# Shaping a nanobody against an immunity protein

The target is a bacterial protein containing an immunity protein 63 domain, and the sequence used may cover only that domain. The site is largely helical, with exposed hydrophobic side chains lying among charged ones.

Target sequence: MNSHSLSEIKREIEQIGRRLGCPRNCLPTFGFSEDFGCPHIEVNASGLHYVVVERGVELERKTTHDLNDLLYIVFEAVTFSMAGDYELKHRIPGQDSRRILFRRQLELLGSVDADWVTRLRQDQHKILACNPFNDGVESAR

The binder is a 114-residue nanobody with three binding loops, CDR1 to CDR3. Numbering is sequential along each chain, without an antibody scheme.

Starting nanobody: QVQLQESGGGLVQAGGSLRLSCAASGSISRIPQKGWYRQAPGKQREFVAISAAPRTHYAGSVKGRFTISRDNAKNTVYLQMNSLEPEDTAVYYCNVMAKYILYWGQGTQVTVSA

All structures here are predicted, and the effect of each edit is inferred from the computed interface rather than measured. Each step edits the incumbent, the best design so far, and is compared with it.

## The starting contacts of the three loops

Step 1 combines R30K in CDR1 with M97I and L102I in CDR3. Binder R30 lies against target V52 and forms a salt bridge with E60. Binder M97 packs against target F80, R98 and L101, and binder L102 against R98. Predicted affinity falls sharply. The variant has no reliable pose, so we cannot tell which of these conservative-looking edits is responsible.

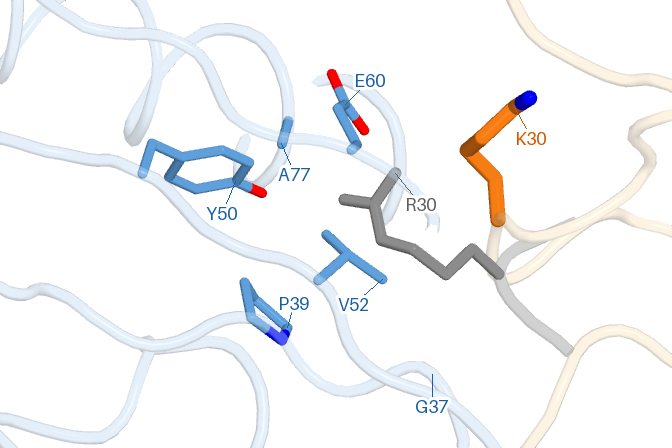
R30K is overlaid on the earlier pose near target V52 and E60, with the old side chain gray, the new one orange and target residues blue. Throughout, dashed lines are the polar contacts of just the one model drawn; the text goes by what most predictions agree on, which may be fewer bonds.

Step 2 makes I101Q in CDR3, where the isoleucine rests on target N131. This is predicted to be very damaging. The model cannot place the variant with confidence, but as the only edit, it suggests that a polar amide is a poor substitute for this hydrophobic side chain.

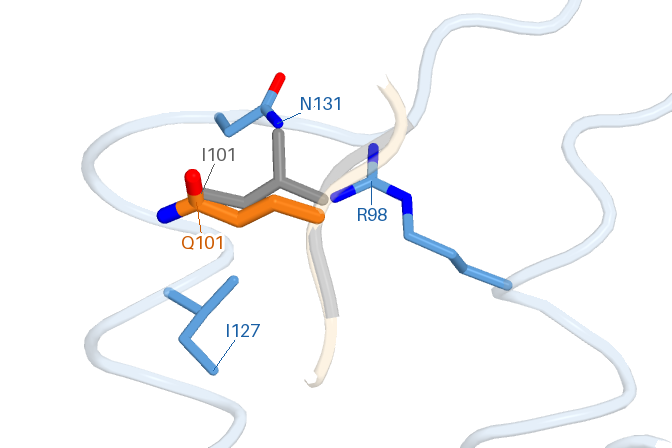
I101Q is shown with target R98, I127 and N131.

Step 3 pairs R30S with R55I. Binder R30 pairs with target E60, while binder R55, in CDR2, pairs with target D85 but also sits against the like-charged K89. Predicted affinity falls, and the pose is uncertain. Removing two salt bridges at once may cost too much in this background.

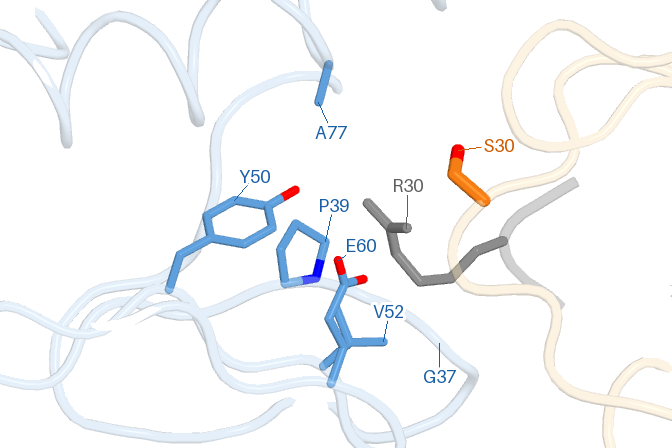
R30S is shown near target G37, V52 and E60.

Step 4 tries H57I at a CDR2 residue that lies against target L88. The edit is predicted to be damaging. Isoleucine might seem a natural partner for leucine, but with no dependable pose, contacts cannot explain the loss.

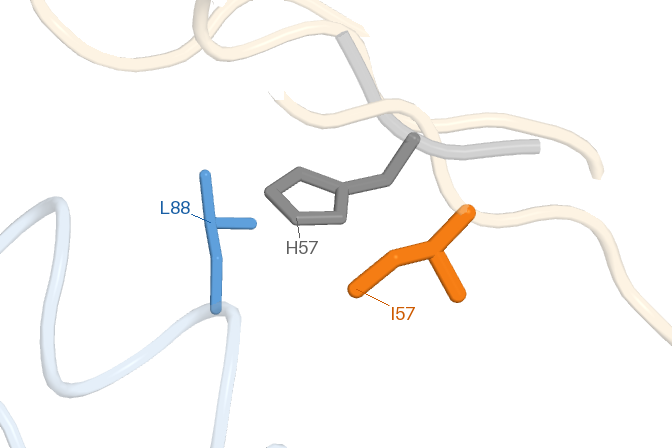
H57I is shown beside target L88.

Step 5 brings I50L and L102R. Binder I50 contacts target L88, and binder L102 contacts target R98. There is a large drop in predicted affinity, again without a trustworthy pose. Placing an arginine beside target R98 could cause repulsion, although I50L may contribute too. The starting design remains the incumbent.

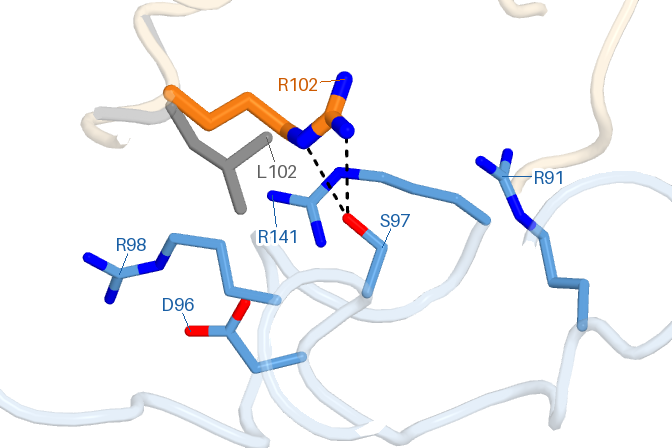
L102R is shown among target R91, D96, S97 and R98.

## CDR2, CDR3 and the target's acidic residues

Step 6 makes P54R, replacing a CDR2 proline that has no consistent contact with the target. Predicted affinity rises, and the edit is carried forward. In a shifted pose, binder R54 forms a salt bridge with target E34 and packs against C38, while binder R55 escapes its close approach to target K89. Both the new charge pair and the relieved repulsion plausibly help.

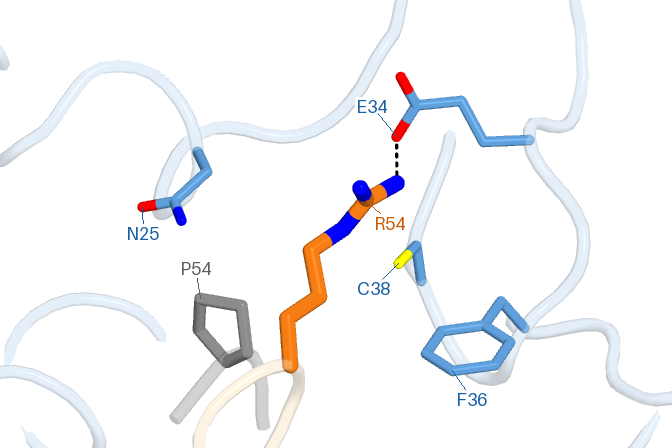
P54R is shown in superimposed designs with target N25, E34, F36 and C38.

Step 7 combines Y100K and L102H. Binder Y100 hydrogen-bonds to target E76 and Q105 and nestles against F80, F102 and I127, while binder L102 leans on target R98. The pair is predicted to be advantageous and joins the incumbent. The lysine keeps those hydrophobic contacts and forms salt bridges with target E76 and D123. The histidine stays against target R98 and adds hydrogen bonds to D96 and S97. Each seems to suit its partly polar surroundings, but their contributions are not separated.

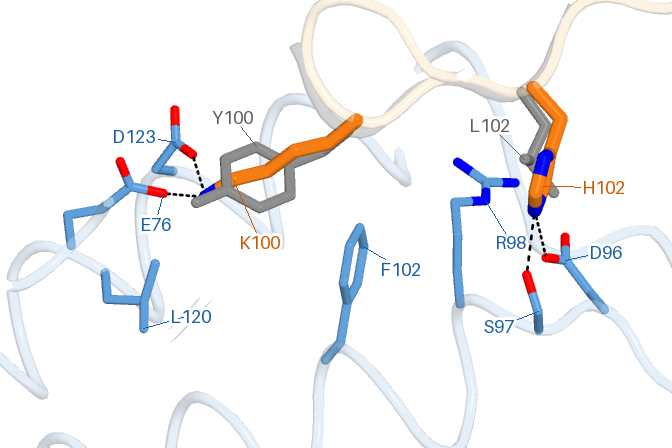
Y100K and L102H are shown with target E76, D96, S97, R98, F102 and D123.

Step 8 tries I50Y, at the CDR2 isoleucine that meets target L88. Predicted affinity falls. The tyrosine still reaches L88, but a hydrogen bond from binder H57 to target D85 disappears, as does the salt bridge from binder K100 to target D123. The larger ring probably disturbs the fit without finding a new partner.

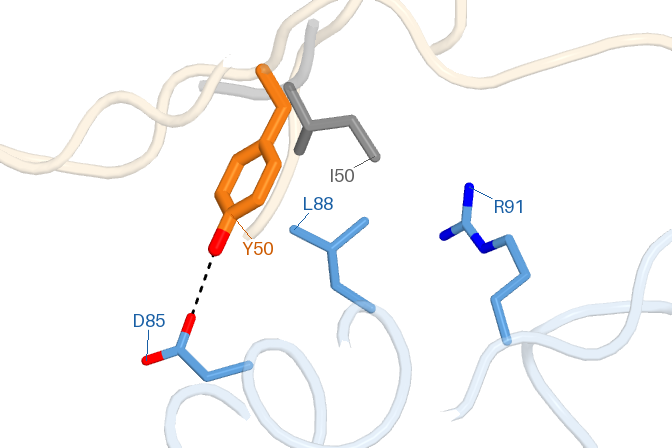
I50Y is shown with target D85, L88 and R91.

Step 9 makes R30S and K100Y. Binder R30 is paired with target E60, and binder K100 with target E76 and D123. Together the edits are predicted to be damaging. The serine only grazes E60, and the tyrosine recovers its hydrogen bonds to target E76 and Q105. The loss of salt bridges at both positions may be more than this pose can absorb.

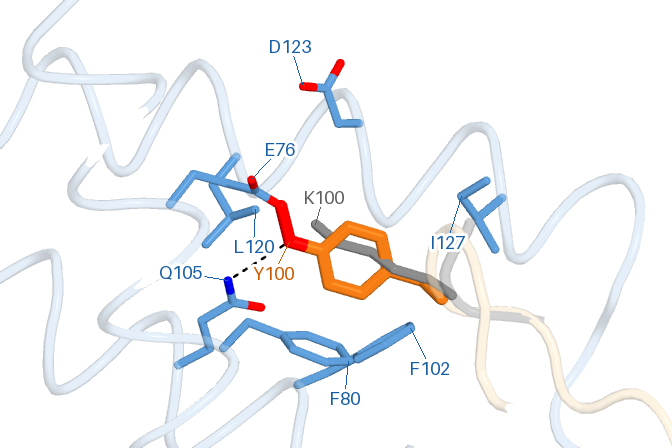
K100Y is shown with target E76, F80, F102, Q105, D123 and I127.

## CDR1 and the neighboring loops

Step 10 combines R30S, A52S and R55I. Binder R30 still pairs with target E60, binder A52 has no steady partner, and binder R55 bonds to target S81 and D85. Predicted affinity rises greatly, and all three edits are kept.

The pose shifts. Binder S52 hydrogen-bonds to target D85, and binder I55 lies across target D85, L88 and K89. Binder S30 merely brushes target G37, but binder S27 and S29 now hydrogen-bond to target E54, and binder Q33 to the backbone of target G84. Two of these edits lowered predicted affinity in step 3. Their effect apparently depends on context, whether A52S, the edits adopted since, or both.

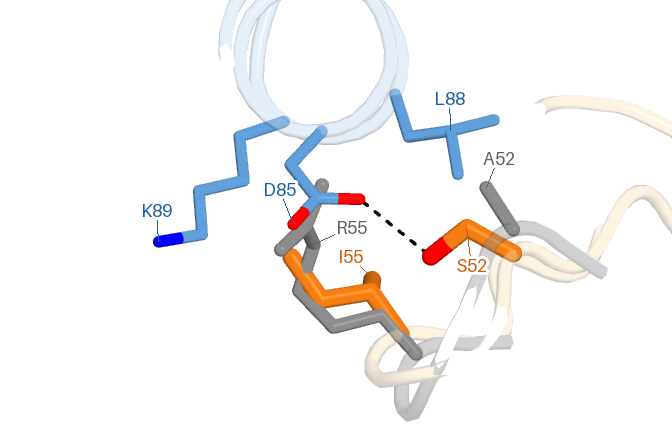
R55I and A52S are shown in superimposed designs with target D85, L88 and K89.

Step 11 makes I28S, at a CDR1 residue with no regular target contact. The edit is predicted to be severely damaging. The serine scarcely reaches target L59, the pose moves, and the new bonds to target E54 and the G84 backbone are lost. The isoleucine may support the loop's shape, letting its neighbors bind.

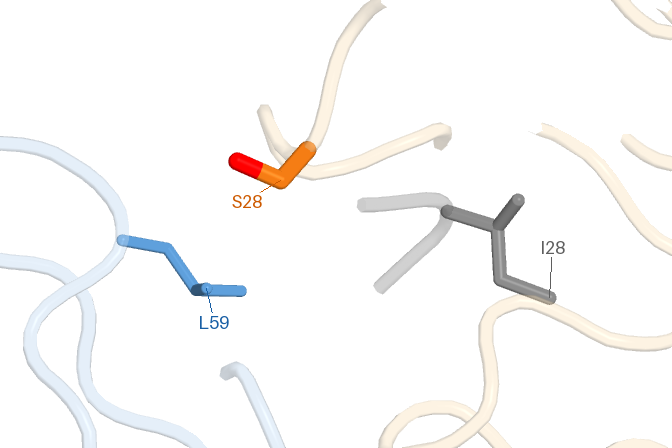
I28S is shown in superimposed designs near target L59.

Step 12 tries K99R in CDR3, where the lysine only skims target I127. The swap is predicted to be tolerated, with essentially no change, and the incumbent stays. Arginine makes the same marginal contact, so the position seems indifferent to which basic residue it holds.

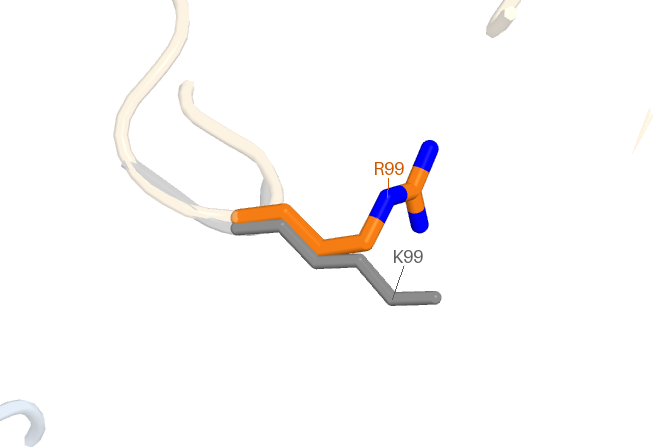
K99R is shown with no target residue close enough to draw.

Step 13 combines S29K, K100F and I101E. Binder S29 hydrogen-bonds to target E54, binder K100 pairs with target E76 and packs against F80, F102, Q124 and I127, and binder I101 touches target I127 and N131. Predicted affinity drops steeply. In an altered pose, the new lysine reaches target E60, but the phenylalanine packs only against I127 and the glutamate only against N131. Phenylalanine has no polar tip to offer target E76, and a polar residue at binder 101 recalls step 2, though no edit is isolated here.

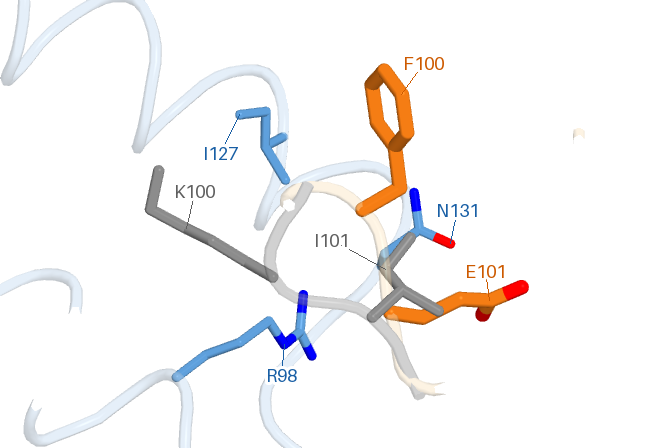
K100F and I101E are shown in superimposed designs with target R98, I127 and N131.

## The helical face and its rim

Step 14 pairs Q33I with S52T. Binder Q33, in CDR1, hydrogen-bonds to target E87, S97 and the G84 backbone and rests on L88, while binder S52 bonds to target D85. The combination is predicted to be damaging. Threonine preserves the D85 bond, but isoleucine offers only packing against target F80, and the CDR1 bonds to target E54 vanish. Losing the glutamine's network is a likely cause, though S52T is not tested alone.

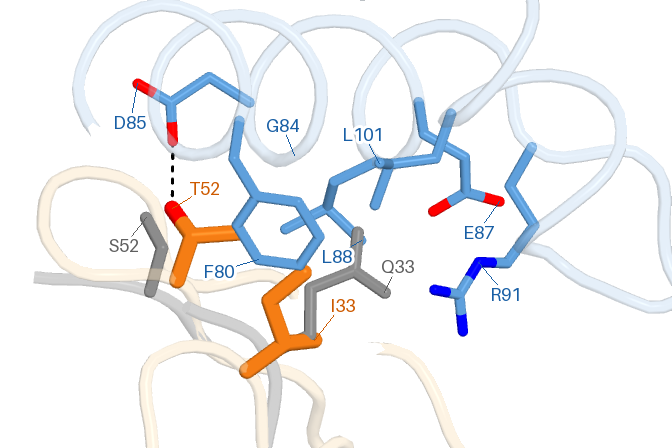
Q33I and S52T are shown with target F80, G84, D85, E87 and L88.

Step 15 makes I31R, at another CDR1 isoleucine without a steady target partner. A large fall in predicted affinity follows. The arginine reaches target P39, but the pose shifts, both serine bonds to target E54 break, and binder P32 leaves target F80. Like binder I28, this residue may matter mainly by organizing the loop.

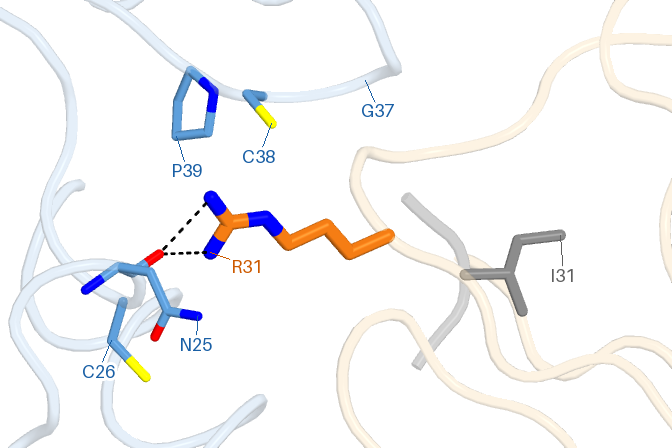
I31R is shown in superimposed designs with target G37, C38 and P39.

Step 16 combines S30Q, M97L and K100Y. Binder S30 hardly meets target G37, binder M97 lies on target R98 and L101, and binder K100 pairs with target E76 amid F80, F102 and I127. Predicted affinity rises, and this becomes the incumbent. The glutamine packs against target G37 and hydrogen-bonds to the F36 backbone, which its extra length plausibly allows. The leucine contacts target F80 and R98, and the tyrosine again bonds to target E76 and Q105. K100Y also belonged to the losing pair in step 9, so tyrosine cannot be ranked above lysine from this result.

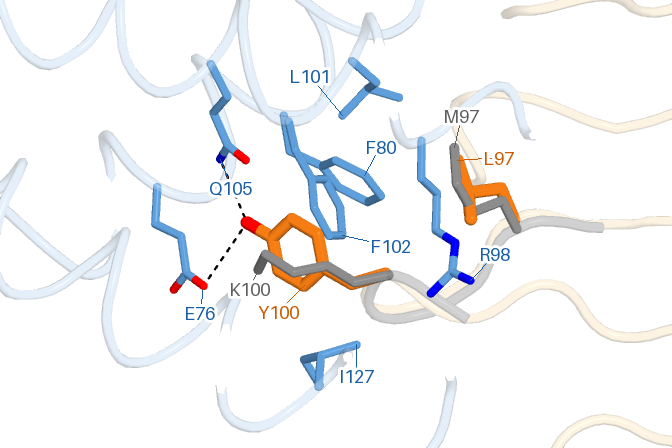
K100Y and M97L are shown with target E76, F80, R98, L101, F102 and Q105.

Step 17 tries Q33F. Binder Q33 now hydrogen-bonds to target E87, R91, S97 and the G84 backbone, and packs against G84 and L88. Predicted affinity falls. The ring covers target F80, S81, G84 and L88 but makes none of those bonds. This single edit supports the reading of step 14: hydrophobic contact seems unable to replace the amide's network.

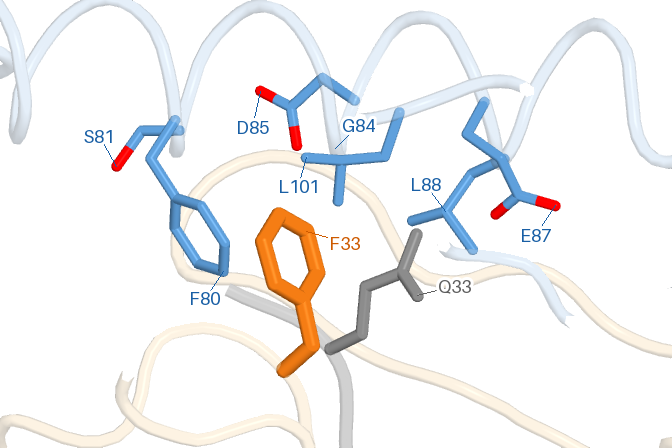
Q33F is shown with target F80, S81, G84, E87 and L88.

## What this target wants

The best design comes from step 16, with a confidently modelled interface and predicted affinity far above the start. It carries R30Q, A52S, P54R, R55I, M97L and L102H, with tyrosine restored at binder position 100.

Final nanobody: QVQLQESGGGLVQAGGSLRLSCAASGSISQIPQKGWYRQAPGKQREFVAISSARITHYAGSVKGRFTISRDNAKNTVYLQMNSLEPEDTAVYYCNVLAKYIHYWGQGTQVTVSA

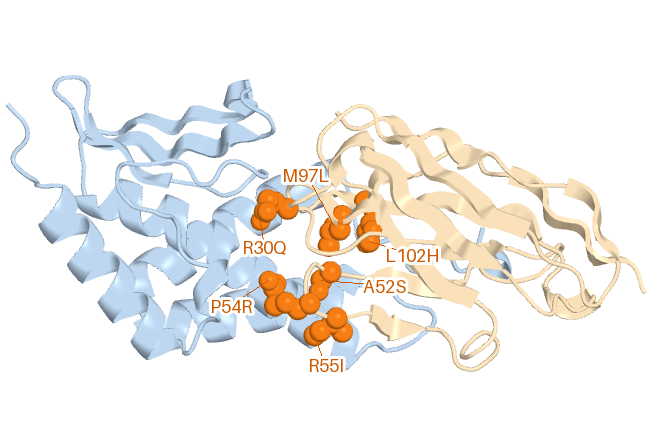
The final complex shows the target in pale blue, the binder in pale orange and side chains that differ from the start as orange spheres.

The predictions favor modestly sized nonpolar side chains over the target's hydrophobic residues: binder P32 and L97 on target F80, and binder I50 and I55 on target L88. Binder position 100 suits a side chain that packs against target F80, F102 and I127 while presenting a polar tip to E76, as both tyrosine and lysine do.

Around this core, they favor hydrogen-bonding groups. Binder Q33 ties into the target's G84, E87, R91 and S97. Binder S52 and R54 converge on target D85, the arginine having changed partners since step 6, and binder H102 reaches target D96 and S97. At the rim, binder S27 and S29 hold target E54, and binder Q30 meets the F36 backbone.

The predictions disfavor hydrophobic replacements for binder Q33, a bulky ring at 50, isoleucine at 57 and polar residues at 101. They also favor keeping binder I28 and I31, which barely figure among the contacts yet appear to hold CDR1 in place.